# Nanobody substitutions at the interface with a Burkholderia cytoplasmic protein

The target was a cytoplasmic protein from Burkholderia, or possibly one domain of it. The site was a mostly helical surface together with a loop near the C-terminus.

Target sequence: MIADKQVASALNDMILQMGADLDRSLLTVQASCPESEFVAYREFVSQVMSTMLTDFMNPLYARHPDLKPPELT

Starting nanobody (VHH) sequence: DVQLVESGGGLVQPGGSLRLSCAASGRTFSLDIMGWFRQAPGKEREFIGAIFWISGVTYYALSEKGRFTISRDNSKNTLYLQMNSLRPEDTAVYYCAASLQYFSMLEGSPDYWGQGTLVTVSS

Co-folded model of the target and the binder:
């Protein structure tokens, strides 16, 4: 994916924060919004998260294994 | 709440195949991601892979070698693990898991676990 280690590290930090924020937002919407709004929102989050993981995070960690957070399996 | 029940475990010879099932019941509309873990005797629980329930996109652990395939049947709220070319080191208790949050699953801390089903690969 990105070859430069410093750039890869900065992008990794950003993408991990985006994932955490999206996960947290699912809890907020589930707790605070009607079911129909939650169902629509989770569809959006599902597409975003799967794309982040498969198209960027996995290729990035294949090139820079040391950037993968130890808690991720 | 959500209940997860695995089935399909058993004894199989090396080189053989086995398909595990996980039936989900209860408030299953809360399931955004489902996945499989395993725990061999004396080892830590290991992530195998997961499926994004709505999109059907699958994600496998980097160590996965393509012998295992995850799928689902939305009409039955059932998750599957197809295991091929089984080896003795695949002997483990296999756990179904489910979560609302995606990173919780990938970090090994999903919201719901099944009781597990034992797979033994031995001649």
């Amino acid at each position: 994916m990105i070859a430069d280690k410093q750039v890869a590290s900065a992008l990794n930090d950003m993408i991990l924060q985006m994932g955490a924020d999206l996960d947290r937002s699912l809890l907020t919407v589930q707790a605070s919004c009607p079911e129909s709004e939650f169902v629509a929102y989770r569809e959006f989050v599902s597409q975003v998260m799967s794309t982040m993981l498969t198209d960027f995070m996995n290729p990035l960690y294949a090139r820079h294994p040391d950037l993968k957070p130890p808690e991720l399996t | 709440d959500v209940q997860l029940v695995e089935s399909g475990g058993g004894l199989v010879q090396p080189g053989g195949s086995l398909r595990l099932s996980c039936a989900a019941s209860g408030r299953t509309f809360s399931l955004d991601i489902m996945g499989w873990f395993r725990q061999a005797p004396g080892k830590e629980r290991e992530f195998i892979g997961a499926i994004f329930w709505i999109s059907g996109v699958t994600y496998y652990a980097l160590s996965e070698k393509g012998r295992f395939t995850i799928s689902r049947d939305n009409s039955k709220n059932t998750l599957y693990l197809q295991m091929n070319s089984l080896r003795p080191e695949d002997t483990a208790v296999y756990y179904c898991a489910a979560s609302l949050q995606y990173f919780s699953m990938l970090e090994g801390s999903p919201d719901y676990w099944g009781q597990g089903t034992l797979v033994t690969v031995s001649s």

All structures and changes in binding described here were computed, and none was measured. Numbering runs sequentially along each chain rather than by an antibody scheme, and residues belong to the nanobody unless marked as the target's. Each step was made on, and compared with, the parent sequence, the best design up to that point.

## CDR1 and CDR3 against the target helices

Step 1 combined F29D and D32W, and predicted binding was weaker. In CDR1, the F29 backbone had hydrogen-bonded to target R42, while D32 had formed a salt bridge with the same arginine. The variant could not be placed reliably, but replacing the acid with a bulky, neutral ring may have been costly.

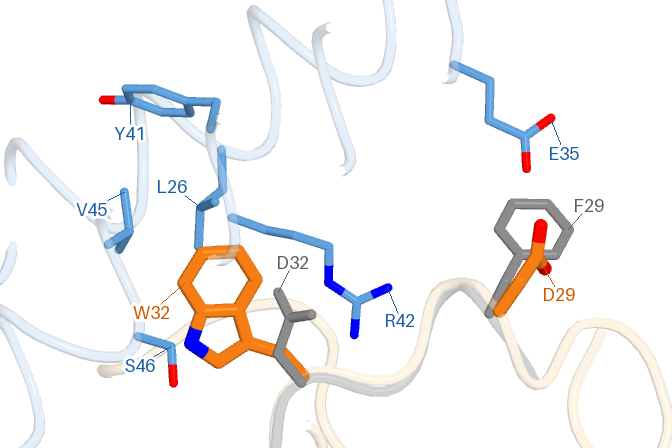
F29D and D32W laid onto the parent's pose near target E35, R42 and S46, with old side chains gray, new ones orange and target residues blue. Throughout, dashed lines are the polar contacts of just the one model drawn; some don't hold up in repeat predictions, and the text doesn't count them.

In step 2, S30L and Y102F were predicted to strengthen binding greatly, and the variant became the parent sequence. S30 had only grazed the target, whereas L30 lay against target Q30 and F38, plausibly adding hydrophobic burial. In CDR3, F102 kept the backbone hydrogen bond to target D23 and the contact with target M49, but lost the tyrosine's other contacts, including a hydrogen bond to target S46. D32 bonded to that serine instead and gave up its salt bridge. Neither substitution could be credited alone.

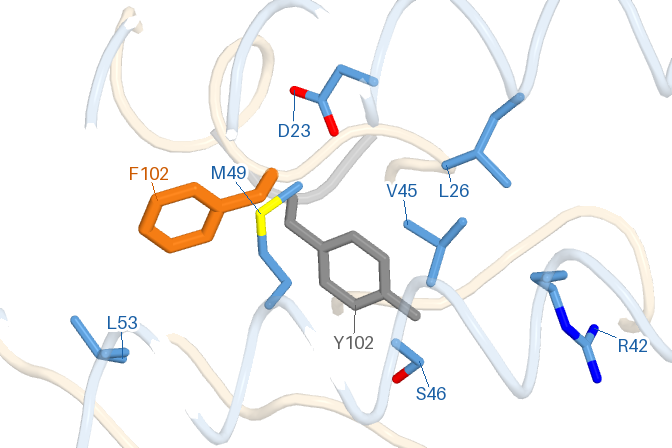
Y102F among target D23, L26, S46 and M49.

Step 3 introduced L100D and S104D, and predicted affinity fell sharply. L100 had rested against target L26, F38 and R42, and S104 had just reached target D23. No dependable complex emerged. Charge in a largely hydrophobic patch and repulsion from the target's aspartate were both plausible causes.

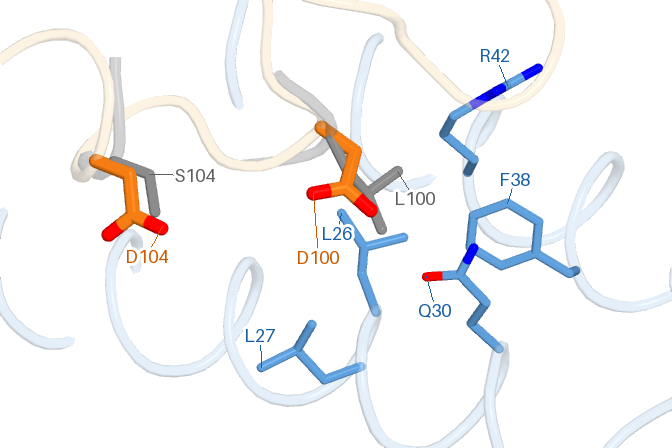
L100D and S104D with target L26, F38 and R42.

Q101R and F102R, in step 4, had a strongly negative predicted effect. Q101 had hydrogen-bonded to the backbone of target D23 and lain along target L27, while F102 had covered target M49. The variant's placement was uncertain, but two long, charged side chains probably suited this partly nonpolar surface poorly, despite the nearby acid.

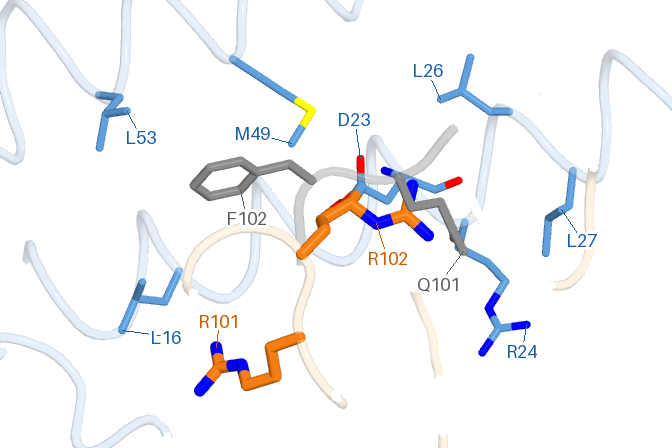
Q101R and F102R near target D23, L27 and M49.

Step 5 paired F29R with F52V and ranked far lower. R29 kept the backbone bond to target R42 and formed a salt bridge with target E35, but lost the ring's packing against target F38 and V39. In CDR2, valine hardly reached the helix where F52 had met target M49 and S50. The new charge pair apparently could not offset the lost packing.

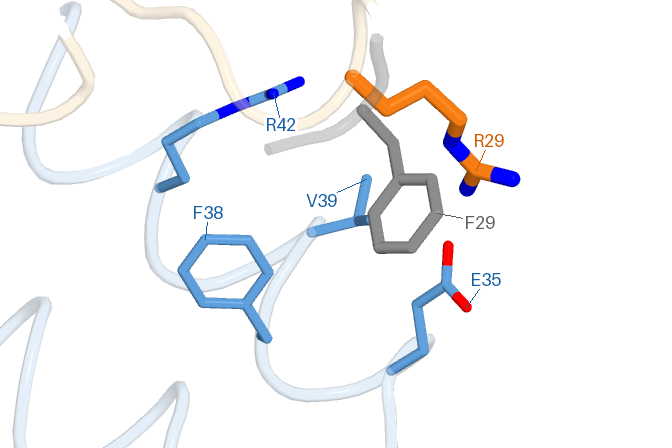
F29R beside target E35, F38, V39 and R42.

With L100T and Q101K in step 6, predicted binding was much weaker. There was no trustworthy pose to inspect. Threonine would offer target L26 and F38 less nonpolar surface than leucine had, and lysine might not reproduce the glutamine's bond to the backbone of target D23.

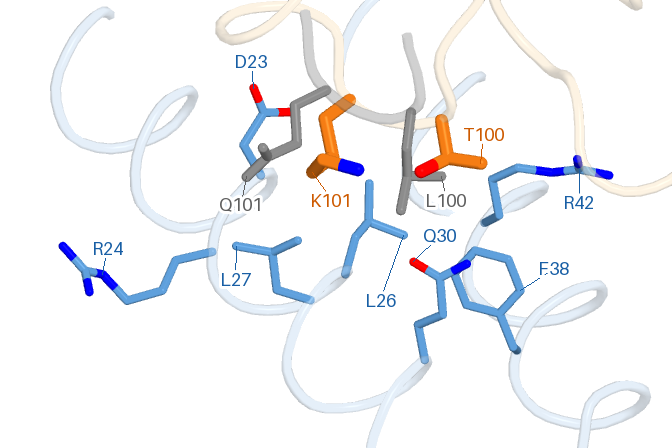
L100T and Q101K with target D23, L26, L27 and F38.

## CDR2 and the neighbouring loops

Step 7 made S55T and E107R; predicted affinity rose, and both were carried forward. T55 preserved the serine's hydrogen bond to target S50 and added packing against target S46, Q47 and S50, as its extra methyl group might allow. R107 only brushed target E71, against which E107 had rested. Relief of repulsion between those acids may have contributed too, although no salt bridge appeared there.

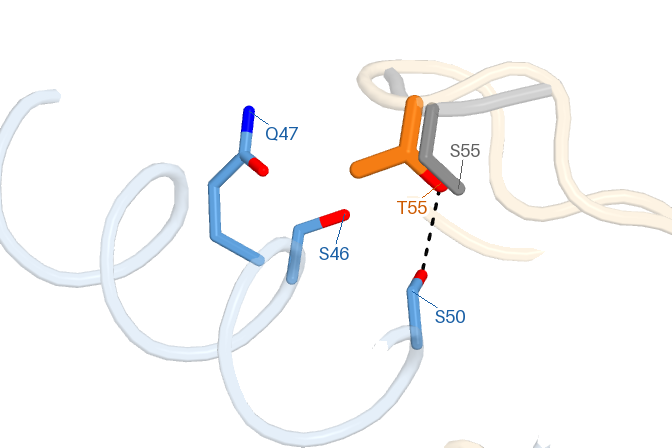
S55T next to target S46, Q47 and S50.

F52H and I54L, in step 8, were predicted to weaken binding greatly. F52 had contacted target M49, and I54 had lain across target R42, E43 and S46. The variant had no reliable placement, so a mismatch between the polar histidine and the methionine remained only a possibility.

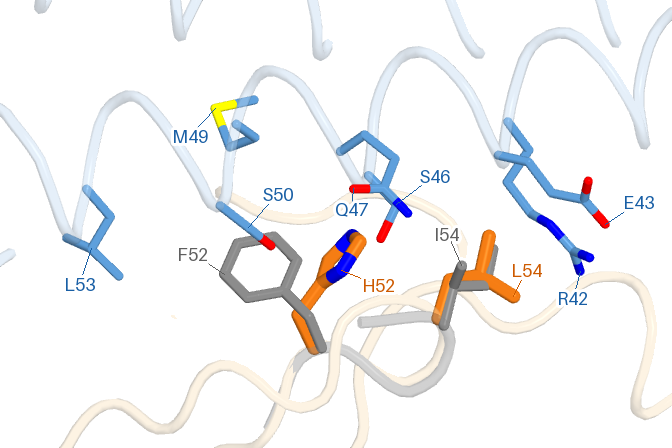
F52H and I54L laid onto the parent's pose near target R42, S46 and M49.

Step 9 tried V57W with F103Y, and the variant ranked much lower. W57 retained the valine's contacts with target S50 and T54, hydrogen-bonded to the latter, and reached target L53, which Y59 no longer touched. Y103 stayed against target G19 and A20, kept its backbone bond to target D23 and added target M49. These contacts did not explain the drop.

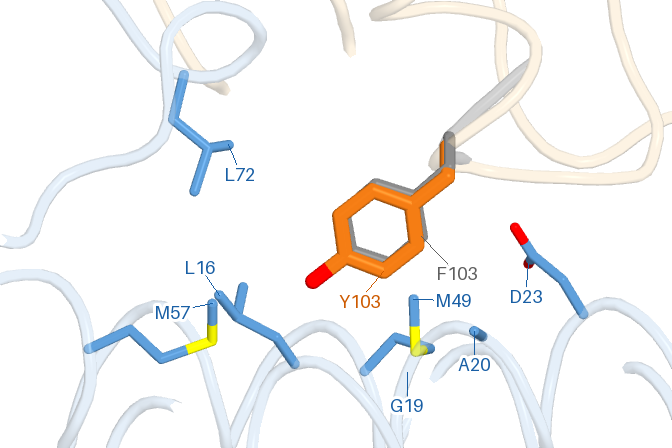
F103Y near target L16, G19, A20 and M49.

In step 10, I54L and F102Y left predicted binding essentially unchanged, and the parent sequence stayed. L54 lost the isoleucine's contact with target R42. Y102 regained target L26, V45 and S46 but left target L53, while L100 lost target L26 and R42. This tolerance suggested, without proving it, that S30L had mattered more in step 2 and F52H more in step 8.

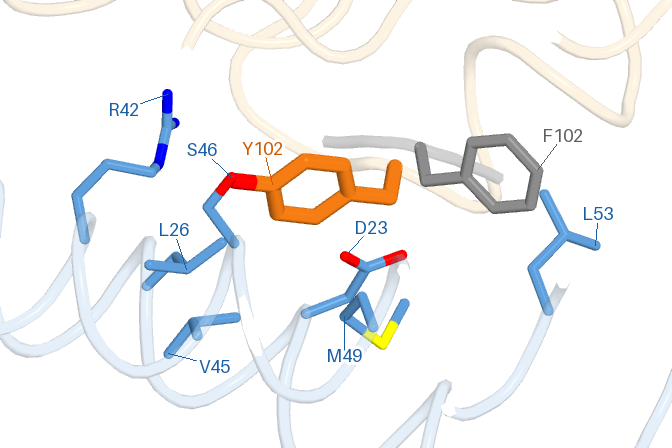
F102Y among target L26, V45, S46, M49 and L53.

The predicted effect of D32T and T55L, step 11, was strongly negative. T32 still touched target R42 but lacked the aspartate's hydrogen bond to target S46. L55 remained against target S46 and Q47 but had no hydroxyl to bond with target S50. Leaving the two serines without these partners was a likely cost, alongside reduced packing by I54 and V57.

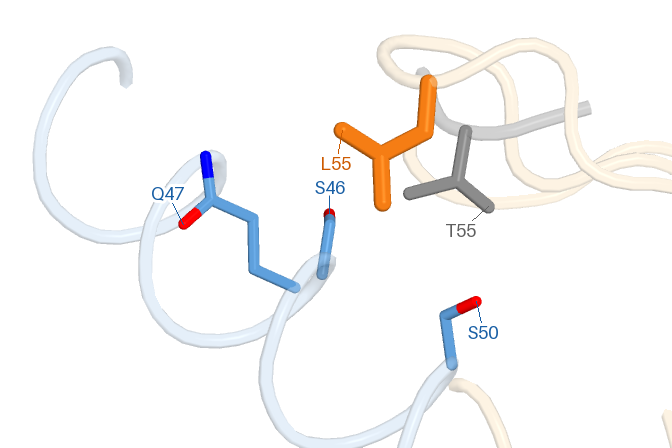
T55L beside target S46, Q47 and S50.

Step 12 brought F52P and R107Y, and predicted affinity fell steeply. F52 had leaned on target M49, while R107 had made only marginal contact with target E71. No convincing complex was obtained. Proline removes both the aromatic ring and a backbone hydrogen-bond donor, so it may have disturbed CDR2, though its effect was not isolated.

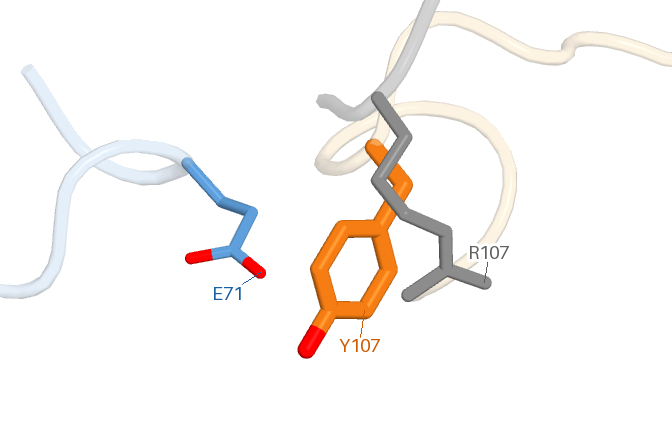
R107Y laid onto the parent's pose beside target E71.

V57K and Q101K together, in step 13, ranked far below the parent sequence. K57 kept the contacts with target S50 and T54 and added a hydrogen bond to target T51. K101 still lay along target D23 and L27, but the glutamine's bond to the target backbone was gone. That loss or the added positive charge may have outweighed the new contacts.

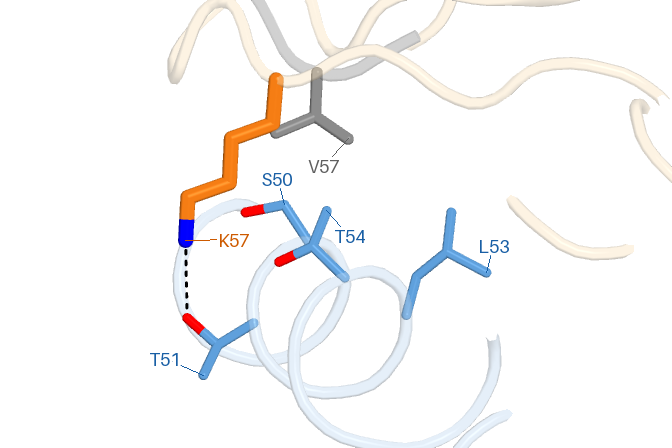
V57K with target S50, T51, L53 and T54.

Step 14 combined T28Q with Q101Y and was predicted to weaken binding. T28 had skimmed target R42, and Q28 found no steady partner. Like lysine, Y101 kept the packing but not the bond to the backbone of target D23, again suggesting a role for the glutamine amide. Every variant that replaced Q101 had, however, carried a second substitution.

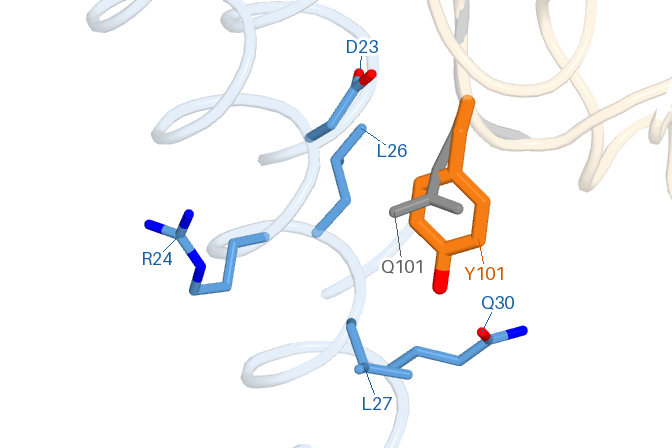
Q101Y near target D23, R24 and L27.

## CDR2 along target residues S46 to N58

For F52Y and I54S, step 15, the predicted effect was positive, and the variant became the parent sequence. Where F52 had met only target M49, Y52 spanned target S46, M49 and L53. The small S54 gave up most of the isoleucine's contacts, including target R42, and D32 recovered its salt bridge with that arginine. Broader aromatic packing, more room around the arginine, or both may have helped.

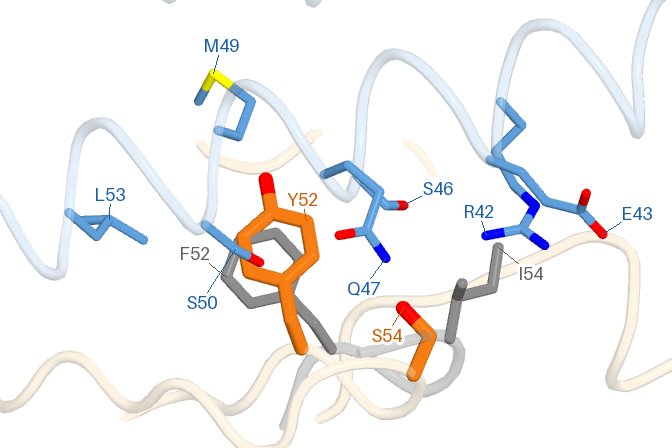
F52Y and I54S with target R42, S46, M49 and L53.

Step 16, L31A with T58D, ranked about level with the parent sequence and was not kept. A31 lost the leucine's faint contact with target R42, and L30 slipped off target E35 and F38. Position 58 hydrogen-bonded to target N58 through its backbone both before and after, which probably made its side chain less important.

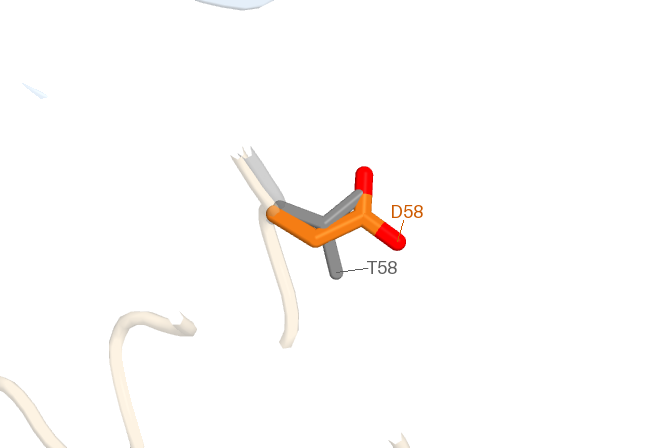
T58D, with no target residue close enough to be drawn.

## The whole interface

The best design was that of step 15, which ranked far higher than the start and had a confidently predicted interface. It carried S30L, F52Y, I54S, S55T, Y102F and E107R.

Final sequence: DVQLVESGGGLVQPGGSLRLSCAASGRTFLLDIMGWFRQAPGKEREFIGAIYWSTGVTYYALSEKGRFTISRDNSKNTLYLQMNSLRPEDTAVYYCAASLQFFSMLRGSPDYWGQGTLVTVSS

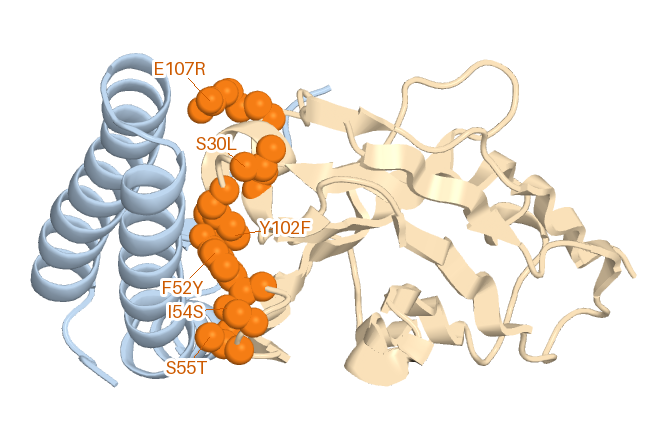
The final complex, with the target pale blue, the nanobody pale orange and side chains that differ from the start as orange spheres.

Substitutions always came in pairs, so preferences at single positions remained inferences. The predictions favored hydrophobic cover of the helices: F29, L30 and L100 around target L26, F38 and V39, phenylalanine or tyrosine at 52 and 102 over target M49 and L53, and F103 against target L16, G19 and A20. V57 and Y59 extended the packing at target L53, while framework residues F47 and Y60 to L62 met the target loop at K68 and E71.

The predictions also favored well-placed polar groups: aspartate at 32 for target R42 and S46, a small hydroxyl-bearing residue at 55 for target S50, and glutamine at 101 for the backbone of target D23. Positions 31, 54 and 58 appeared more tolerant. The rankings argued against charge at 29, 100 or 102, a small or strongly polar residue at 52, enlarging 57 and 103 together, and giving up the side-chain hydrogen bonds at 32, 55 and 101.